# Reading side-chain swaps in a CheW minibinder

The starting design is an 81-residue, three-helix minibinder that lies against the chemotaxis protein CheW from Sphingomonas. All structures and outcomes here are computed predictions, untested by experiment.

Target sequence: MTALHLIVRIAGQQVALPAGPVDSVIRIDTISPVPCVPSHIAGLVALRSRVLTIVDCLDSLGLGRSLRTGVQCAVAVTIDGHRYGLLVDAVLDVVTIAEAPRPVDLALSPGWARAACGLVEHDGAALLLLDPAALVAGPAAA

Starting binder sequence: SLSEEEIKEMFEEFWRELDEKIEEIKKRFKEERGEEGDEDPLTEEEEEEFDKELEEVLKELIKKYGGLFYFFFYFFIRRRR

Predicted starting complex, target first:
Amino acid sequence: MTALHLIVRIAGQQVALPAGPVDSVIRIDTISPVPCVPSHIAGLVALRSRVLTIVDCLDSLGLGRSLRTGVQCAVAVTIDGHRYGLLVDAVLDVVTIAEAPRPVDLALSPGWARAACGLVEHDGAALLLLDPAALVAGPAAA
Amino acid sequence: SLSEEEIKEMFEEFWRELDEKIEEIKKRFKEERGEEGDEDPLTEEEEEEFDKELEEVLKELIKKYGGLFYFFFYFFIRRRR
Repeated sequence: MTALHLIVRIAGQQVALPAGPVDSVIRIDTISPVPCVPSHIAGLVALRSRVLTIVDCLDSLGLGRSLRTGVQCAVAVTIDGHRYGLLVDAVLDVVTIAEAPRPVDLALSPGWARAACGLVEHDGAALLLLDPAALVAGPAAA
Repeated sequence: SLSEEEIKEMFEEFWRELDEKIEEIKKRFKEERGEEGDEDPLTEEEEEEFDKELEEVLKELIKKYGGLFYFFFYFFIRRRR
């Protein structure tokens, strides 16, 4: 299987993440806030003797802050040797999409346009393929 | 004024200090287990206890480094690649 993807829900929409950087799907309940960072950086979490930087994907996309009460679903990824947890609404499936992503030819809001790196076809529908590194970086610095 | 190299050194020091604290907690868990068993994986209960201690360490380090996290984010988290 050459091209695994995670199908997740963010902001009520099904989107794809490349599976390569993905370590696991995790549950998070307590996030330690970090000062002086953009709001999409929710904080740090201690999990299984490791520390992850938690990213609020909704906020990173410019769509407001996610509600951070109770246990949260996140996709654990490693990018350039650092661990992140991407907060998502849900993880729906793991699928093989053999076709190369095609360019995004849709009008998107700025957050989606920054995070999307392609379109993929799944079950007869086009899904945005999001770049985890773009979600981590978030909107331009103020 | 702080150079990018000085900010990098402080960012690496944060993670190094965190790693040192992790090793201190791990050493204590080994001592509580005795001679054998200190190489066994942590049980779910031990991981939970470990993570609670690590959470408190995180809160302390976050306070110590405070506003430097602005620079950590913009120079190293955001600028990766």

The binder's first helix touches target Val51 and His82. Its second lays Leu54, Leu58 and Ile62 across a largely nonpolar surface that includes target Val34, Leu44, Ala46 and Val51, while Asp51 hydrogen-bonds to the backbone of target Arg48 and Ser49. Its aromatic-rich third helix follows the target loop from Val34 to Ile41 and reaches the target's C-terminal tail. Every swap below is in the binder, made on the best design so far and compared with it.

## Variant 1

Is complex formation predicted to be favored or disfavored by phenylalanine 50 to serine, isoleucine 62 to leucine and phenylalanine 73 to tyrosine?

Strongly disfavored. The original side chains meet target Ser49, the patch around Val34, and the Pro38/His40/Ile41 cluster, respectively. The variant has no reliable placement on the target, and the blame cannot be divided among its swaps.

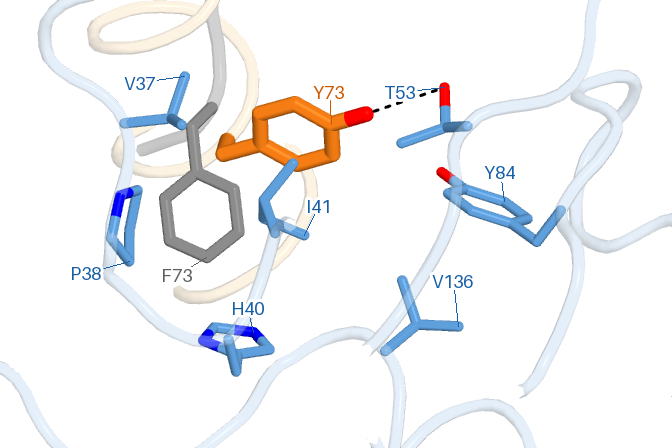
Phenylalanine 73 to tyrosine near target Pro38, His40 and Ile41, with the old side chain gray, the new one orange and target residues blue. Only one of the repeated predictions is pictured each time, with dashes for its possible hydrogen bonds; the text follows the consensus of the predictions, so the two can differ.

## Variant 2

Would leucine 42 to phenylalanine, glutamate 55 to lysine and lysine 59 to arginine make a stronger or a weaker candidate?

Weaker, the prediction suggests. Glu55 originally rests against target Thr30, while Leu42 and Lys59 only graze target Ser49 and Ser32. The charge reversal at 55 may matter, but the variant's position is too uncertain to tell.

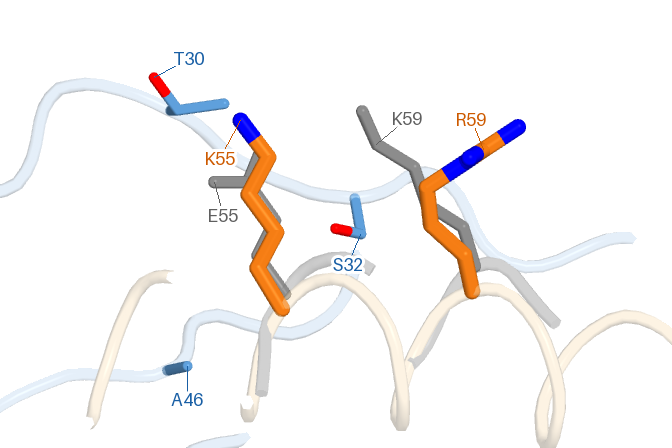
Glutamate 55 to lysine and lysine 59 to arginine, with target Thr30, Ser32 and Ala46.

## Variant 3

Is phenylalanine 11 to tyrosine an upgrade?

Yes, a predicted upgrade. This first-helix ring stays against target His82, and binder Glu47 gains contact with target Arg48. Tyrosine keeps the aromatic surface and adds a hydroxyl, which plausibly suits a polar histidine neighbor. Tyr11 is carried forward.

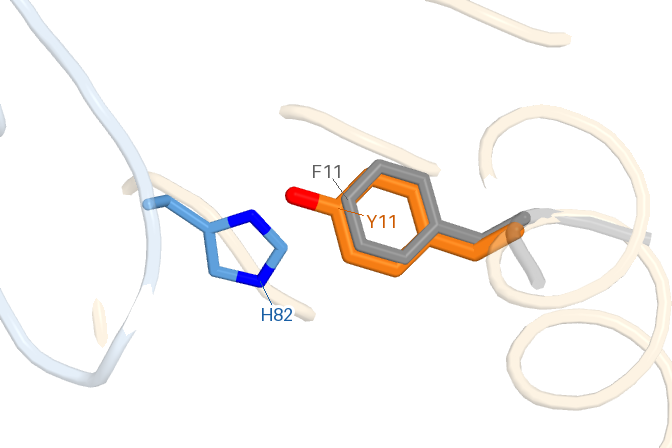
Phenylalanine 11 to tyrosine beside target His82.

## Variant 4

Should phenylalanine 73 to isoleucine bind worse than the best design so far?

Yes, far worse, by prediction. Phe73, in the third helix, nestles among target Pro38, His40 and Ile41; with isoleucine, no dependable binding arrangement emerges. Both are hydrophobic, so the site probably values the ring's reach and flat shape.

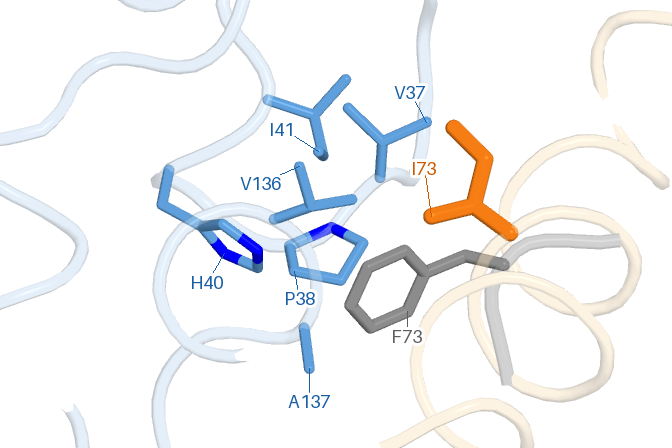
Phenylalanine 73 to isoleucine, with target Pro38, His40 and Ile41.

## Variant 5

Can isoleucine 22 to leucine, lysine 27 to glutamate and threonine 43 to aspartate together out-bind the best design so far?

No, they are predicted to fall short. Either residue at 22 merely brushes target Ser49, and positions 27 and 43 make no lasting contact before or after. The contacts do not explain this loss.

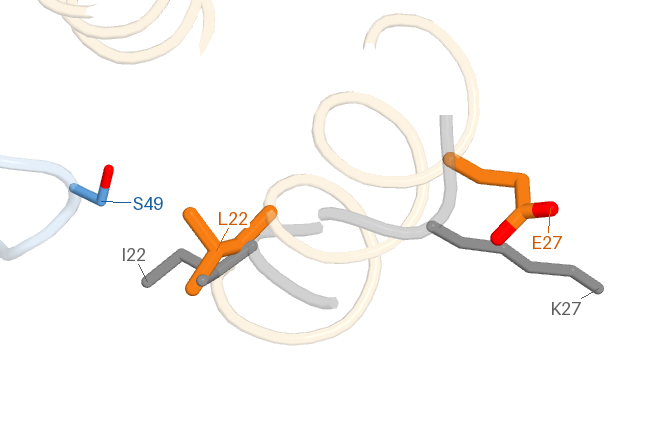
Isoleucine 22 to leucine and lysine 27 to glutamate, with target Ser49.

## Variant 6

Does phenylalanine 69 to asparagine favor or disfavor the modelled complex?

It strongly disfavors it. Phe69, early in the third helix, covers target Val34 and Pro35, whereas the small, polar asparagine only skims target Cys36. The binder shifts, pulling Tyr11 off target His82 and Phe73 off target His40 and Ile41. The ring may help hold the helix in place.

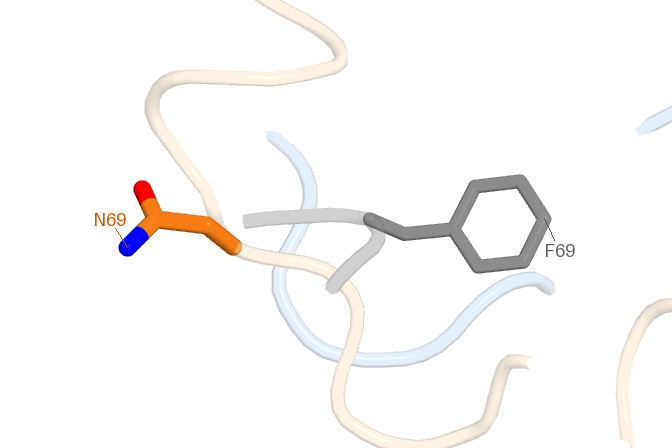
Phenylalanine 69 to asparagine, with the old binder overlaid on the new pose.

## Variant 7

Would leucine 18 to valine, glutamate 47 to leucine and phenylalanine 76 to glutamine give a stronger or a weaker candidate?

Stronger, as modelled. Val18 loosens contact with target Val51, and Leu47 keeps its predecessor's contact with target Arg48. Unlike Phe76, which has no stable partner, Gln76 touches target His82 and hydrogen-bonds to target Tyr84.

Binder Glu44 also gains a salt bridge to target Arg48, and Ile77 reaches target Tyr84, though Tyr74 and Arg78 lose contact with target Pro38 and Ala140. The new polar pairings could explain the gain, but no swap is isolated. All three are carried forward.

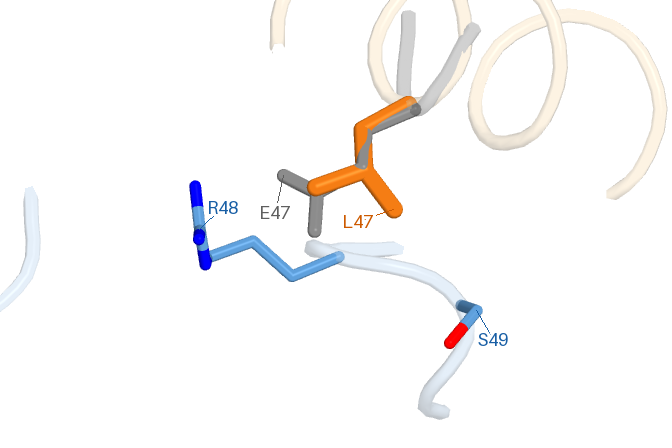
Glutamate 47 to leucine beside target Arg48 and Ser49.

## Variant 8

Is phenylalanine 69 to asparagine an upgrade on this updated design?

No, a large predicted downgrade. Again, contact with target Val34 gives way to a glancing touch on Cys36, and the binder moves. Its Phe14 and Trp15 reach target Leu44, but Phe73 leaves target Pro38, so the new contacts apparently fail to compensate.

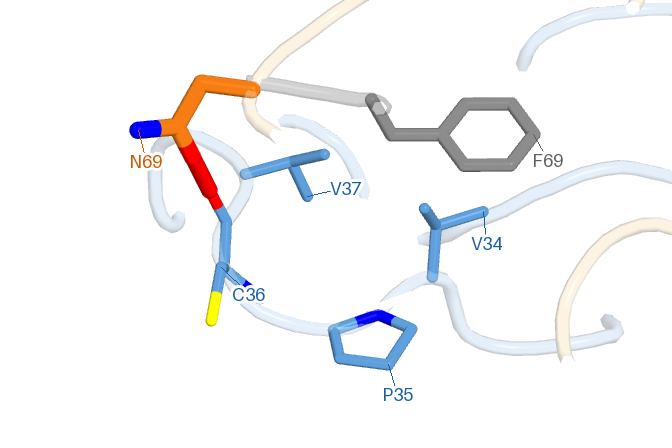
Phenylalanine 69 to asparagine near target Val34, Pro35, Cys36 and Val37.

## Variant 9

Should tyrosine 74 to serine bind worse than the best design so far?

Yes, it is expected to. Neither side chain holds a steady target contact, yet binder Phe73 loses target His40, and Arg78 loses its hydrogen bonds to the backbone of target Ala137 and Pro139. Tyr74 may support the third helix indirectly.

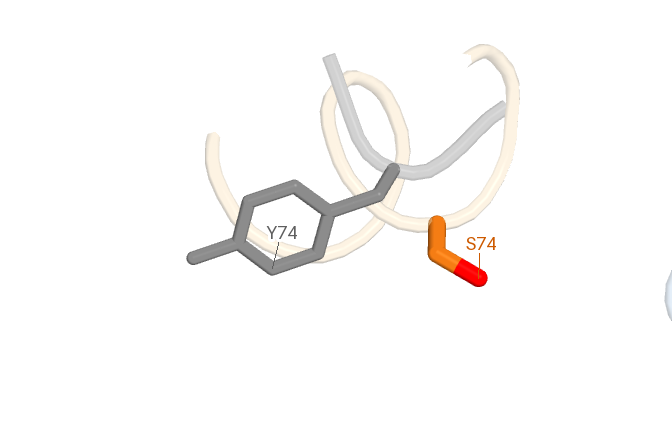
Tyrosine 74 to serine, with no target residue close enough to draw.

## Variant 10

Can phenylalanine 69 to asparagine, tyrosine 70 to alanine and tyrosine 74 to serine out-bind the best design so far?

No, the trio falls short in the prediction. Removing these third-helix rings costs the contacts of 69 with target Val34 and of 70 with target Cys36, while 74 remains unengaged. Binder Phe73 also leaves target Pro38 and His40. The contacts do not explain why the drop is milder than with Asn69 alone.

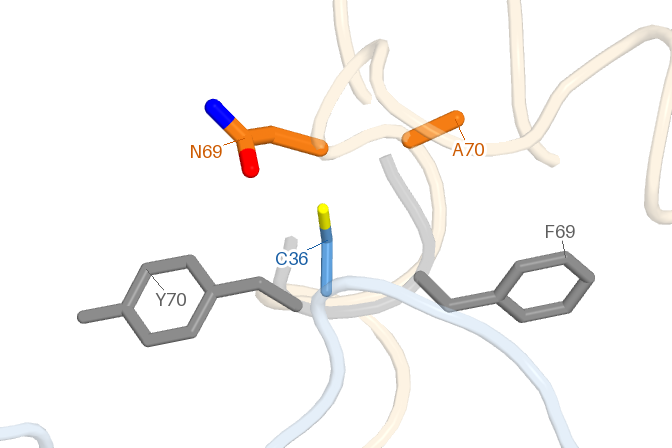
Phenylalanine 69 to asparagine and tyrosine 70 to alanine near target Cys36, with the old binder overlaid on the new pose.

## Variant 11

Is binding predicted to be favored or disfavored by isoleucine 62 to phenylalanine, glycine 66 to leucine and glutamine 76 to alanine?

Heavily disfavored. Phe62 keeps target Val34 and Leu44 but loses Ser32, Leu66 presses against target Pro35, and Ala76 gives up target His82 and Tyr84. Added bulk and a lost hydrogen bond could both contribute.

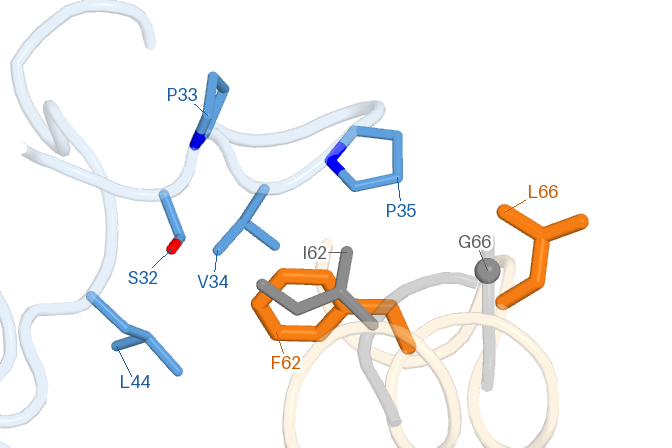
Isoleucine 62 to phenylalanine and glycine 66 to leucine, with target Ser32, Val34, Pro35 and Leu44.

## Variant 12

Would glycine 66 to leucine alone make a stronger or a weaker candidate?

Much weaker, the model suggests. Leucine turns a faint touch on target Pro35 into full contact, but binder Gln76 loses target His82 and Tyr84, and Phe73 loses target His40. The loop leading into the third helix probably needs glycine's small size or backbone freedom.

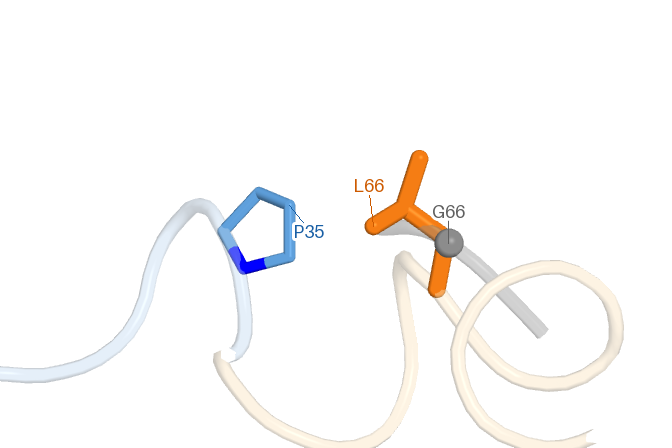
Glycine 66 to leucine beside target Pro35.

## Variant 13

Is the combination of leucine 47 to glutamate, glutamate 55 to alanine and arginine 78 to lysine an upgrade?

No, a computed downgrade. Position 47 still meets target Arg48, but binder Glu44 loses its salt bridge there. Ala55 leaves target Thr30, and Lys78 fails to reproduce arginine's hydrogen bonds to the backbone of target Ala137 and Pro139. Positive charge alone evidently does not preserve those bonds, though any of these swaps could drive the loss.

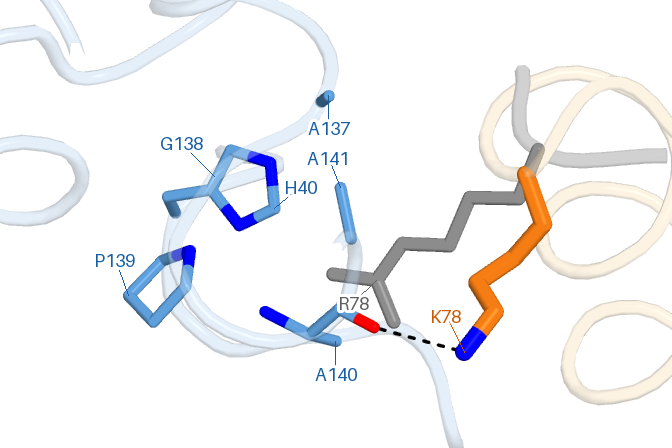
Arginine 78 to lysine near the target stretch from Ala137 to Ala141.

## Variant 14

Should isoleucine 62 to tryptophan bind worse than the best design so far?

Yes, it is predicted to bind far worse. Tryptophan keeps target Val34 and adds Pro35, but loses Ser32 and Leu44. Although binder Tyr70 gains contacts, Leu54, Glu55 and Leu58 lose target Ser49, Thr30 and Ala46, respectively. The bulky ring seems to pry the second helix away.

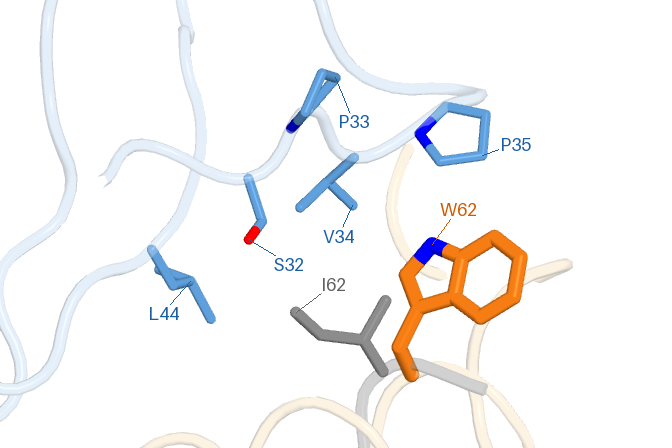
Isoleucine 62 to tryptophan, with target Ser32, Val34, Pro35 and Leu44.

## Variant 15

Can tyrosine 70 to alanine out-bind the best design so far?

No, the two roughly tie in the prediction. Alanine still touches target Cys36, suggesting that this third-helix contact needs little beyond the base of the side chain. The swap is not kept.

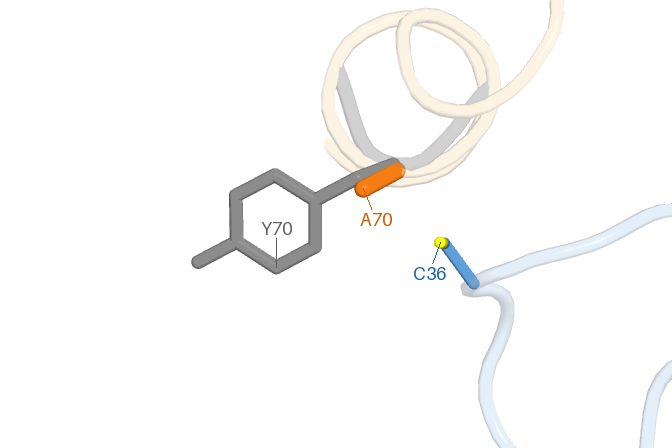
Tyrosine 70 to alanine beside target Cys36.

## Variant 16

Does glutamate 55 to proline favor or disfavor the predicted complex?

It sharply disfavors it. Position 55 trades target Thr30 for Ala46, while binder Asp51 loses side-chain contact with target Ala46 and Arg48, and Leu54 leaves target Ser49. Proline lacks the backbone NH that a helix uses and probably distorts the second helix.

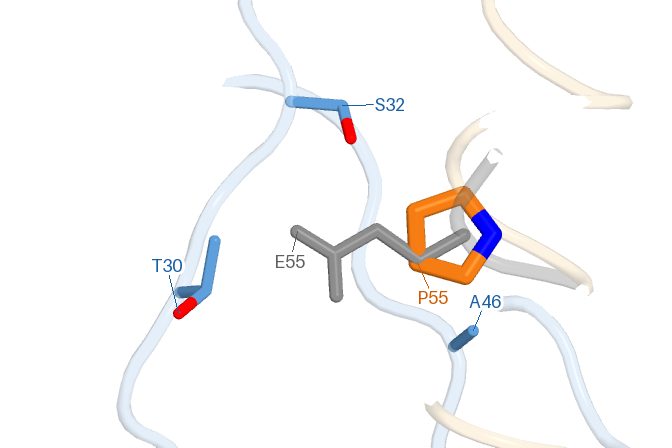
Glutamate 55 to proline, with target Thr30, Ser32 and Ala46.

## Variant 17

Would glutamate 55 to threonine, phenylalanine 73 to serine and isoleucine 77 to valine give a stronger or a weaker candidate?

Weaker, as computed. Thr55 loses target Thr30, Ser73 retains only a trace of contact with target Ile41, and Val77 keeps target Ala137 but loses Tyr84 and Val136. Binder Arg78's backbone hydrogen bonds to the target disappear too. The shorter side chains probably leave gaps, though the contacts do not show why this loss is milder than with Ile73.

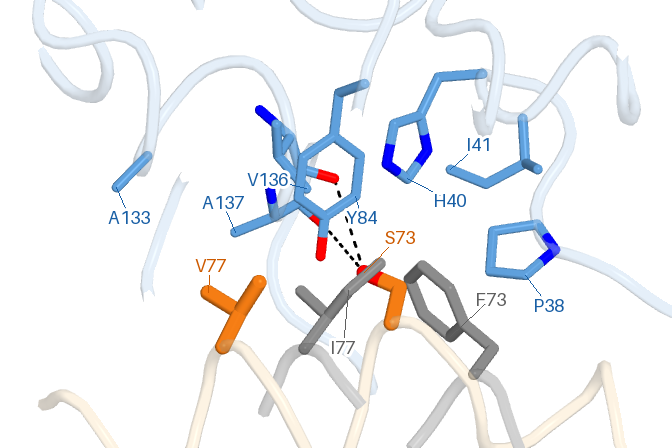
Phenylalanine 73 to serine and isoleucine 77 to valine, with target Pro38, His40, Ile41, Tyr84, Val136 and Ala137.

## The best design overall

Variant 7 is the best, carrying Tyr11, Val18, Leu47 and Gln76. It is predicted to bind far better than the start, with a confidently modelled interface. In that final model, Tyr11 also hydrogen-bonds to target His82, while binder Lys26 lies near the like-charged target Arg50.

Final binder sequence: SLSEEEIKEMYEEFWREVDEKIEEIKKRFKEERGEEGDEDPLTEEELEEFDKELEEVLKELIKKYGGLFYFFFYFQIRRRR

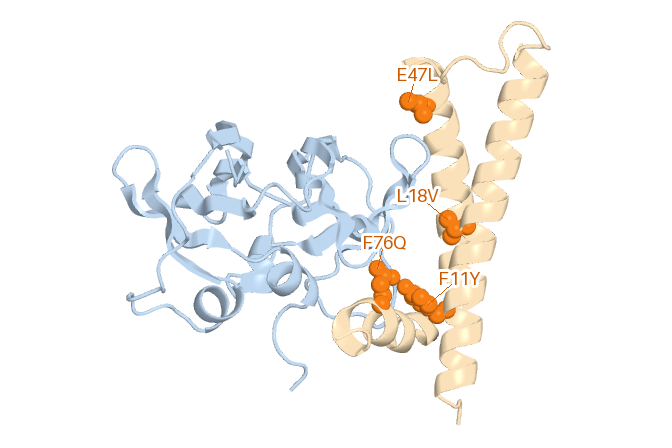
The whole final complex, with the target pale blue, the binder pale orange and side chains that differ from the start as orange spheres.

## What this target wants

The predictions favor a snug hydrophobic center: binder Leu54, Leu58 and Ile62 over target Ala46, Val51, Leu44 and Val34, with phenylalanine at 69 against target Val34 and at 73 among target Pro38, His40 and Ile41. Glycine suits the loop at 66, and Tyr74 seems to help indirectly, whereas the ring at 70 is dispensable.

Around that center, they favor tyrosine at 11 beside target His82. The best design also pairs Gln76 and Ile77 with target Tyr84, Glu44 and Asp51 with target Arg48, Glu55 with target Thr30, and Arg78 with the backbone of the target's tail, though their separate contributions remain uncertain.

The predictions argue against extra bulk at 62 or 66, proline at 55, and smaller replacements for the rings at 69, 73 and 74. A new local contact tends not to pay when it unseats the rest of the binder.